Minibinder variants against a nitrogen fixation protein

The target was a nitrogen fixation protein from Cyanophyceae.

Target sequence: MKIAVSSQNQTSVTAHLGHCQKFWIYDVDNATIQTKELLKLTKDQSFHESSSKDPHPLDGIQVLISGSMGRGLARRLESKGIQPIITPETDPDTAITAYLAGSLVVMTPEEVEHHHDVDPLVVPQVDRDTGSSSCHE

Starting binder sequence: PSEAEYREVYRLLRRIAERRGYEAVLRVIAAEIRRVDPPASRYLEVARRFARSASPDQQRELVQYIGFLVRMIARRGGFEPLLEAVRRAAQ

The two are predicted to dock like this:
Amino acid sequence: MKIAVSSQNQTSVTAHLGHCQKFWIYDVDNATIQTKELLKLTKDQSFHESSSKDPHPLDGIQVLISGSMGRGLARRLESKGIQPIITPETDPDTAITAYLAGSLVVMTPEEVEHHHDVDPLVVPQVDRDTGSSSCHE
Amino acid sequence: PSEAEYREVYRLLRRIAERRGYEAVLRVIAAEIRRVDPPASRYLEVARRFARSASPDQQRELVQYIGFLVRMIARRGGFEPLLEAVRRAAQ
């Protein structure tokens, strides 16, 4: 399974996905990182400059983790079957291992405050749950 | 959808996965995505190919991704057809 992390400086998770040109591509298997490779986009291939109607170098990944993205860009990713993840985590490797463990702090674009809404679901974050079988949230 | 209804969907998806594997889960989900967002259904083929070759120990990374797909279907008004399809597939 392939997971991308936006990382313009190659050391931390980038907070502005739209203009980001550098991504760590993690190939994960058996809940562990198998490979980590740098993908470089041209400026025209950034999400800001490219069309959702065209083939994109990130087509075929399952998950994209970033420090921030707009609602429209998150919906663009969803329409390609890519799970958009917004996280305050700054270390790319830590973000991957936390996602696989189901402990990664995540936000929605609308929420910037999410986490907890006062949702009656106090049994937490079940909607992104961590290896509960059946994709429990 | 109610919390209890989400729990039932996930319980039944787990049952399908235990009996027939995660490729069967993704096949049920992809049929519903085709109804609510037809372009997105084509991009699931990569995940389905991974699920065909994945051992039971490799399926943890798919669980959260499947949770995302269920929520996406629900946001697009497809939850009730999904629940019916999952009930049928889990028999």

All structures were modelled, so every effect on binding is a prediction and not a measurement.

1. With the starting binder as the template, p.Phe50Ile came out far behind in the prediction. Phe50, in binder helix 3, had rested against target Met1, and the candidate could not be placed reliably on the target. The shorter, branched isoleucine may have lacked the reach and flat surface of the ring.

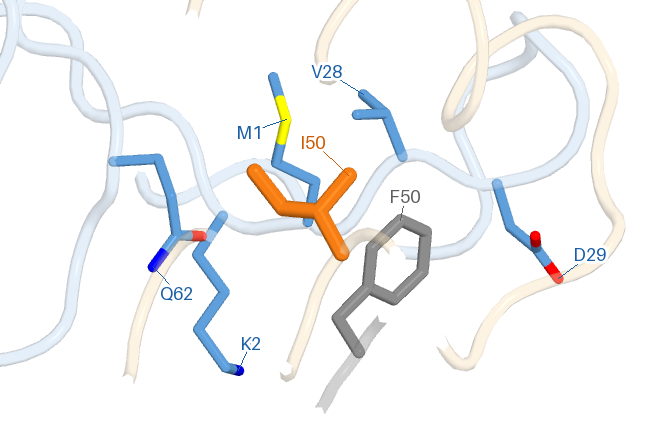
The p.Phe50Ile mutation is overlaid on the template pose, with the old side chain gray, the new one orange, and target residues including Met1, Val28 and Asp29 blue. Throughout, dashed lines are the polar contacts of just the one model drawn; only those that persist from model to model count as bonds in the text.

2. The pair p.Tyr43His/p.Gln58Glu was predicted to destabilize the complex severely. Binder Tyr43, in helix 3, had lain against target Lys80, and binder Gln58, in helix 4, against target Asn30. No dependable binding mode emerged. A smaller ring or a new negative charge near target Asp29 could have been responsible, but the two were not separated.

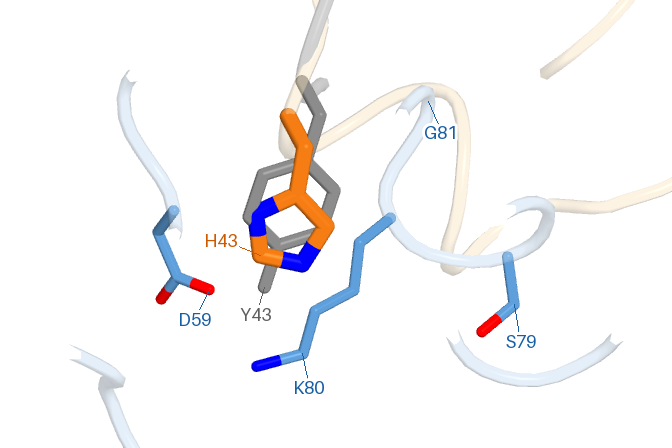
The p.Tyr43His mutation is shown with target Asp59, Ser79, Lys80 and Gly81.

3. The p.Gln58Asp candidate was a much poorer predicted binder. It gave up the neutral side chain that had met target Asn30, and its placement became uncertain. Binder Glu61 already sat close to target Asp29, so another carboxylate probably added repulsion.

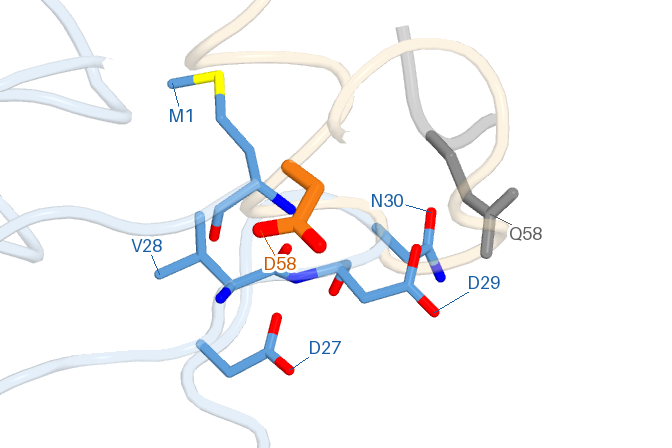
The p.Gln58Asp mutation is overlaid on the template pose near target Val28, Asp29 and Asn30.

4. With p.Asp37Met the modelled interface improved, and this candidate became the template. Asp37, in a binder loop, had hydrogen-bonded to target Ser79, whereas methionine packed against that residue. The binder shifted: its Arg60 gained a hydrogen bond to the backbone of target Ala101, and its Phe68 reached target Gly81. Binder Ala40 stopped packing against target Ser79, and binder Arg76 lost its salt bridge to target Glu78. A flexible nonpolar side chain may have been easier to bury here than a charge.

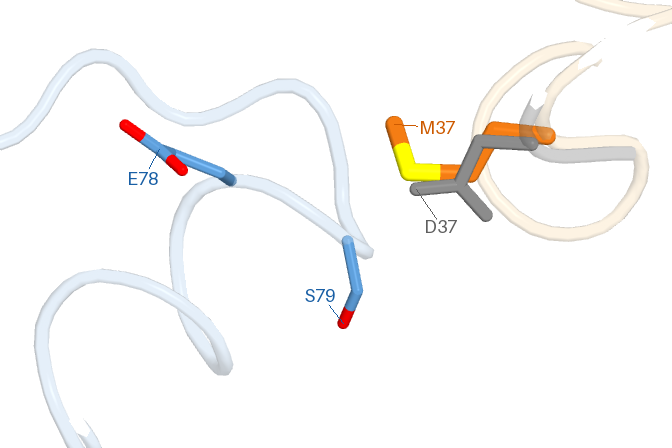
The p.Asp37Met mutation is shown with target Glu78 and Ser79.

5. The pair p.Tyr43Asn/p.Met72Arg came out far ahead in the prediction, and both mutations joined the template. Binder Tyr43 had leaned on target Asp59 and Lys80. Asn43 instead hydrogen-bonded to the backbone of target Gly60, Ile61 and Lys80, while its own backbone bonded to target Gln62. In binder helix 4, Arg72 kept methionine's packing against target Glu78 and added a salt bridge. As the pose shifted, binder Ala47 met target Gln62, while binder Arg75 lost its salt bridge to target Glu78 and binder Arg60 its bond to target Ala101. A compact amide plausibly suited the exposed backbone, and a cation the acid, but neither mutation could be credited alone.

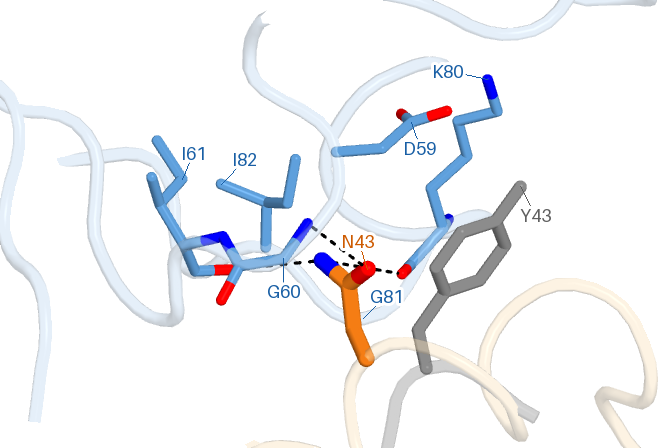
The p.Tyr43Asn mutation is shown among target Asp59, Gly60, Ile61 and Lys80.

6. The modelled interface deteriorated sharply with p.Tyr65Asn. Tyr65, in binder helix 4, had packed against target Gln62 and hydrogen-bonded to the backbone of target Gly81. The candidate found no convincing pose. Asparagine can also form hydrogen bonds, but was probably too short to fill both roles.

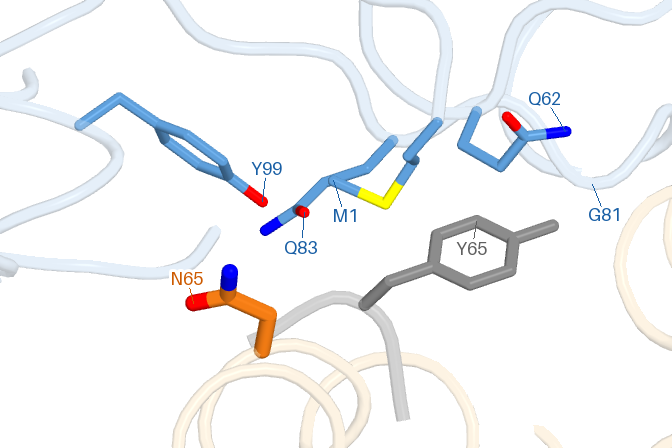
The p.Tyr65Asn mutation is overlaid on the template pose near target Gln62, Gly81 and Gln83.

7. Predicted binding was essentially unchanged by p.Arg71Ala, which was not carried forward. Arg71, in binder helix 4, had only grazed target Gln83, and alanine made no persistent contact. The long, charged side chain appeared dispensable.

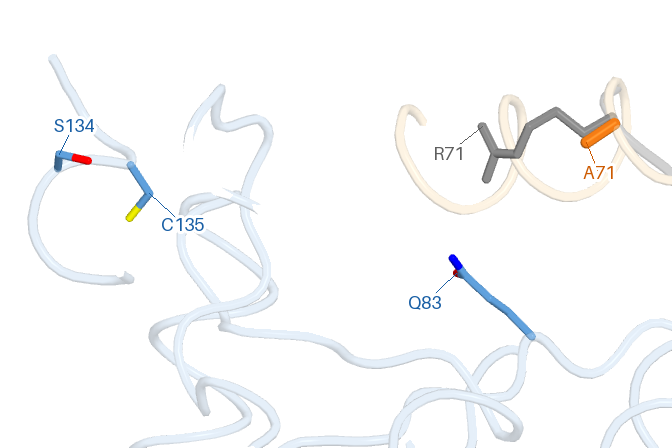
The p.Arg71Ala mutation is shown with target Gln83, Ser134 and Cys135.

8. Introducing p.Phe68Thr gave a far poorer predicted binder. From binder helix 4, Phe68 had covered a patch formed by target Glu78, Gly81, Ile82, Gln83 and Pro84. The complex could no longer be modelled with confidence, presumably because a small polar side chain could not replace that broad packing surface.

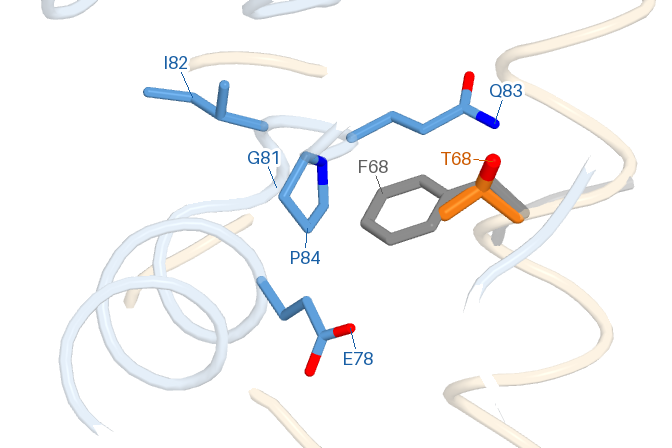
The p.Phe68Thr mutation is overlaid on the template pose near target Glu78 and Gly81 through Pro84.

9. The p.Ala47Thr candidate fell far behind in the prediction. Ala47, in binder helix 3, had sat against target Gln62, and threonine formed a hydrogen bond to the same residue. That exchange alone did not explain the decline. Crowding, or threonine's weaker preference for helices, may have outweighed the new bond.

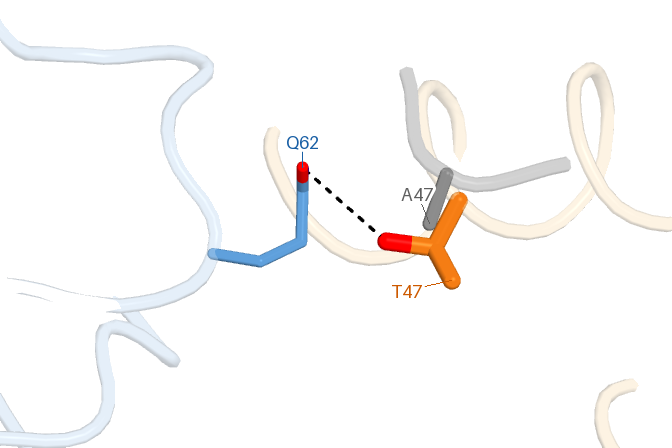
The p.Ala47Thr mutation is shown beside target Gln62.

10. The p.Gln58Gly mutation was predicted to stabilize the complex and entered the template. Glutamine had packed against target Asn30, while glycine only brushed target Asp29 and Asn30. Binder Glu61 gained contact with target Leu100, and binder Asn43 traded its bond to the backbone of target Lys80 for packing against target Gly81. Removing the side chain may have let helix 4 settle beside this acidic loop, without the charge that aspartate or glutamate had brought.

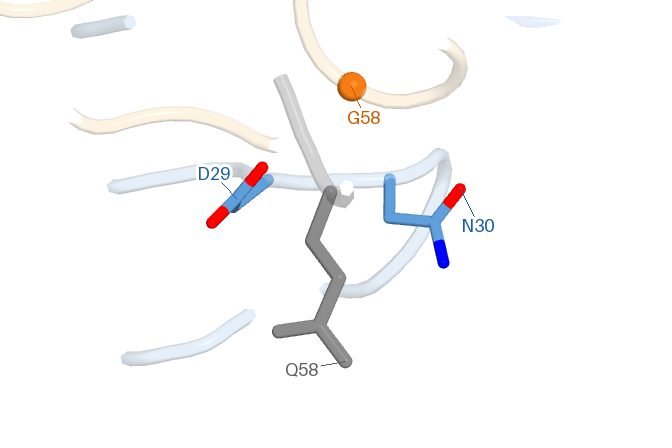
The p.Gln58Gly mutation is shown with target Asp29 and Asn30.

11. With p.Phe50Met/p.Phe68Thr, the modelled interface deteriorated badly. Binder Phe50 had been touching target Met1 and Asp29, and binder Phe68 the patch around target Ile82. Without both rings, no trustworthy pose remained. Since p.Phe68Thr had been very damaging alone, the effect of the methionine could not be judged.

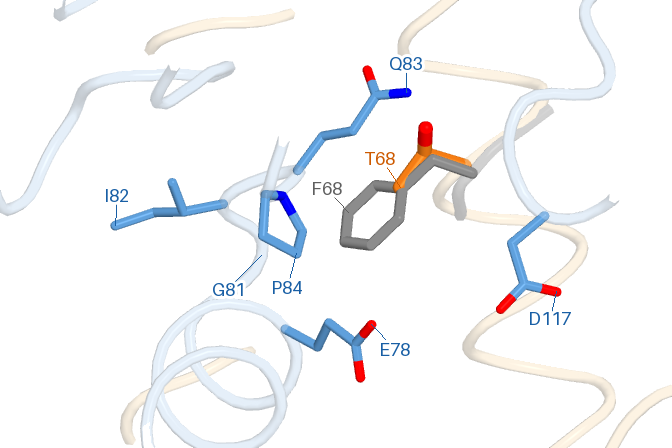
The p.Phe68Thr mutation is overlaid on the template pose with target Glu78, Ile82, Pro84 and Asp117.

12. The p.Ser55Asn mutation was predicted to destabilize the complex strongly. Ser55, in the binder loop before helix 4, had made only glancing contact with target Asp29 and Asn30, yet the candidate had no reliable placement. Those contacts offered little explanation, though serine may have helped shape the loop or cap the helix.

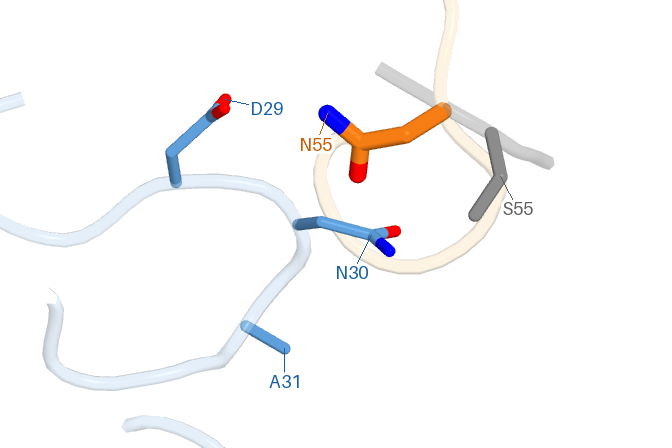
The p.Ser55Asn mutation is shown with target Asp29, Asn30 and Ala31.

13. The p.Asn43Phe/p.Arg72Met candidate was a much poorer predicted binder. It lacked both the amide that had bonded to the backbone of target Gly60 and Ile61 and the charge that had paired with target Glu78, and its pose was unresolved. This agreed with candidate 5, again without showing which position mattered more.

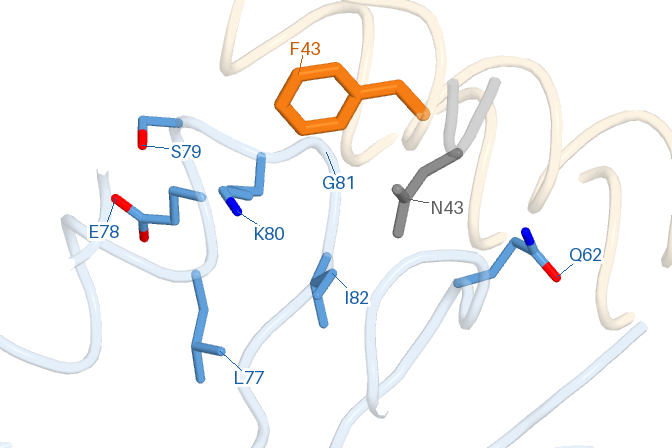
The p.Asn43Phe mutation is overlaid on the template pose near target Gln62, Lys80 and Gly81.

14. The prediction put p.Tyr65Ser far behind the template. Binder Tyr65 had lain against target Gln62 and Gly81 and bonded to the latter's backbone, whereas the serine variant adopted no credible pose. As with asparagine, a polar group seemed insufficient without the ring's length and bulk.

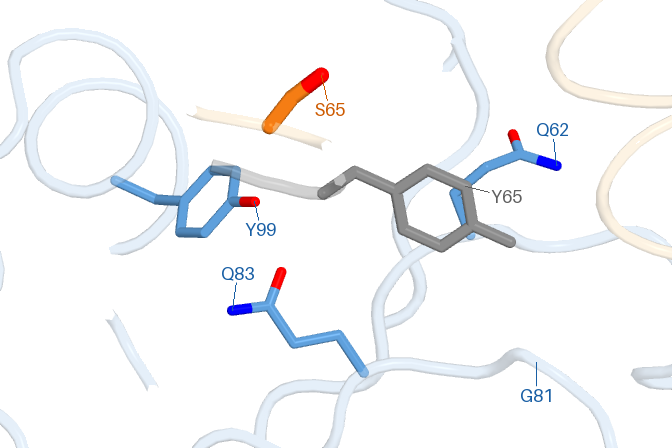
The p.Tyr65Ser mutation is overlaid on the template pose near target Gln62, Gly81 and Tyr99.

15. The p.Tyr10Met candidate came out about level in the prediction, and the template was retained. Neither residue, in binder helix 1, touched the target consistently. The pose shifted, separating binder Asn43 from target Gly81 and loosening binder Glu61 from target Asp29, at no evident cost.

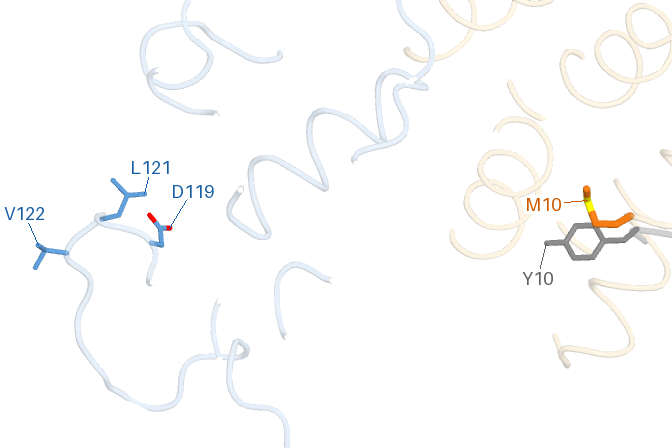
The p.Tyr10Met mutation is shown with target Asp119, Leu121 and Val122.

16. The modelled interface deteriorated greatly with p.Phe50Leu. The binder ring had packed against target Met1 and Asp29, and leucine left the binding mode undefined. Together with the isoleucine result, this suggested that the site needed aromatic size or shape as well as hydrophobicity.

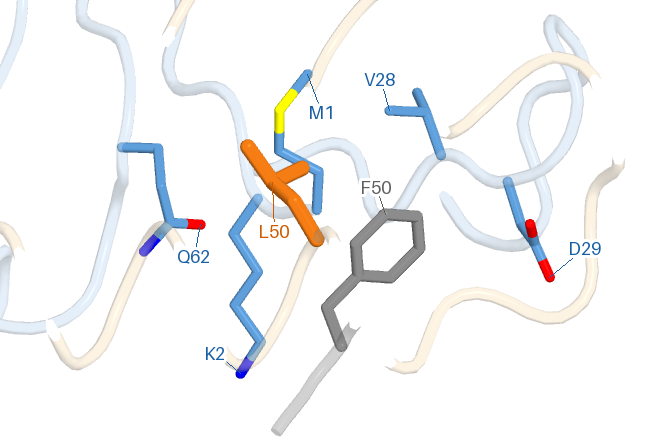
The p.Phe50Leu mutation is overlaid on the template pose near target Met1, Val28 and Asp29.

17. The p.Val63Pro mutation was predicted to destabilize the complex severely. Binder Val63 had made no lasting target contact, so lost contacts did not explain why the candidate could not be placed. Proline lacks a backbone amide hydrogen and probably distorted helix 4, which carried much of the interface.

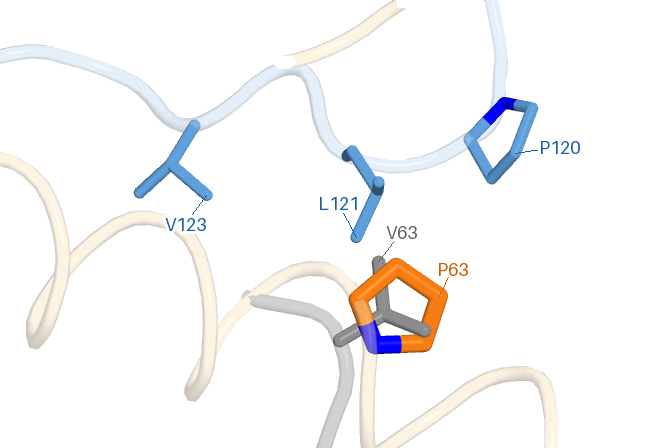
The p.Val63Pro mutation is shown with target Pro120, Leu121 and Val123.

The best design overall was candidate 10, which carried p.Asp37Met/p.Tyr43Asn/p.Gln58Gly/p.Met72Arg. It came out far ahead of the starting binder in the prediction, and its interface was modelled with confidence.

Final binder sequence: PSEAEYREVYRLLRRIAERRGYEAVLRVIAAEIRRVMPPASRNLEVARRFARSASPDGQRELVQYIGFLVRRIARRGGFEPLLEAVRRAAQ

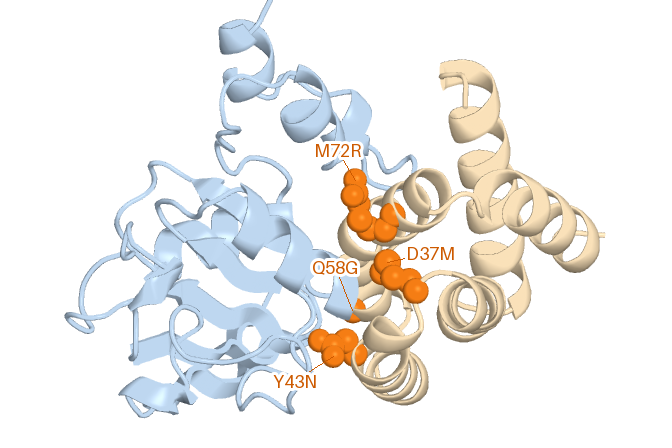
The whole final complex is shown with the target pale blue, the binder pale orange, and side chains that differ from the start as orange spheres.

Against this target, the predictions favored an aromatic framework on binder helices 3 and 4: Phe50 on target Met1 and Asp29, Tyr65 on target Gln62 and Gly81, and Phe68 across target Glu78 and Gly81 through Pro84. They also favored a nonpolar binder Met37 against target Ser79 and, as a pair, binder Asn43 bonding to the target loop backbone and binder Arg72 pairing with target Glu78. Small residues suited binder positions 47 and 58. Binder Glu61 bonded to the backbone of target Asn30 and Ala31, and binder Gln64 to that of target Tyr99, though neither was varied. Within the binder, the predictions disfavored replacing the three rings with smaller side chains, placing an acid at position 58, exchanging Ala47 for threonine or Ser55 for asparagine, and putting proline inside helix 4.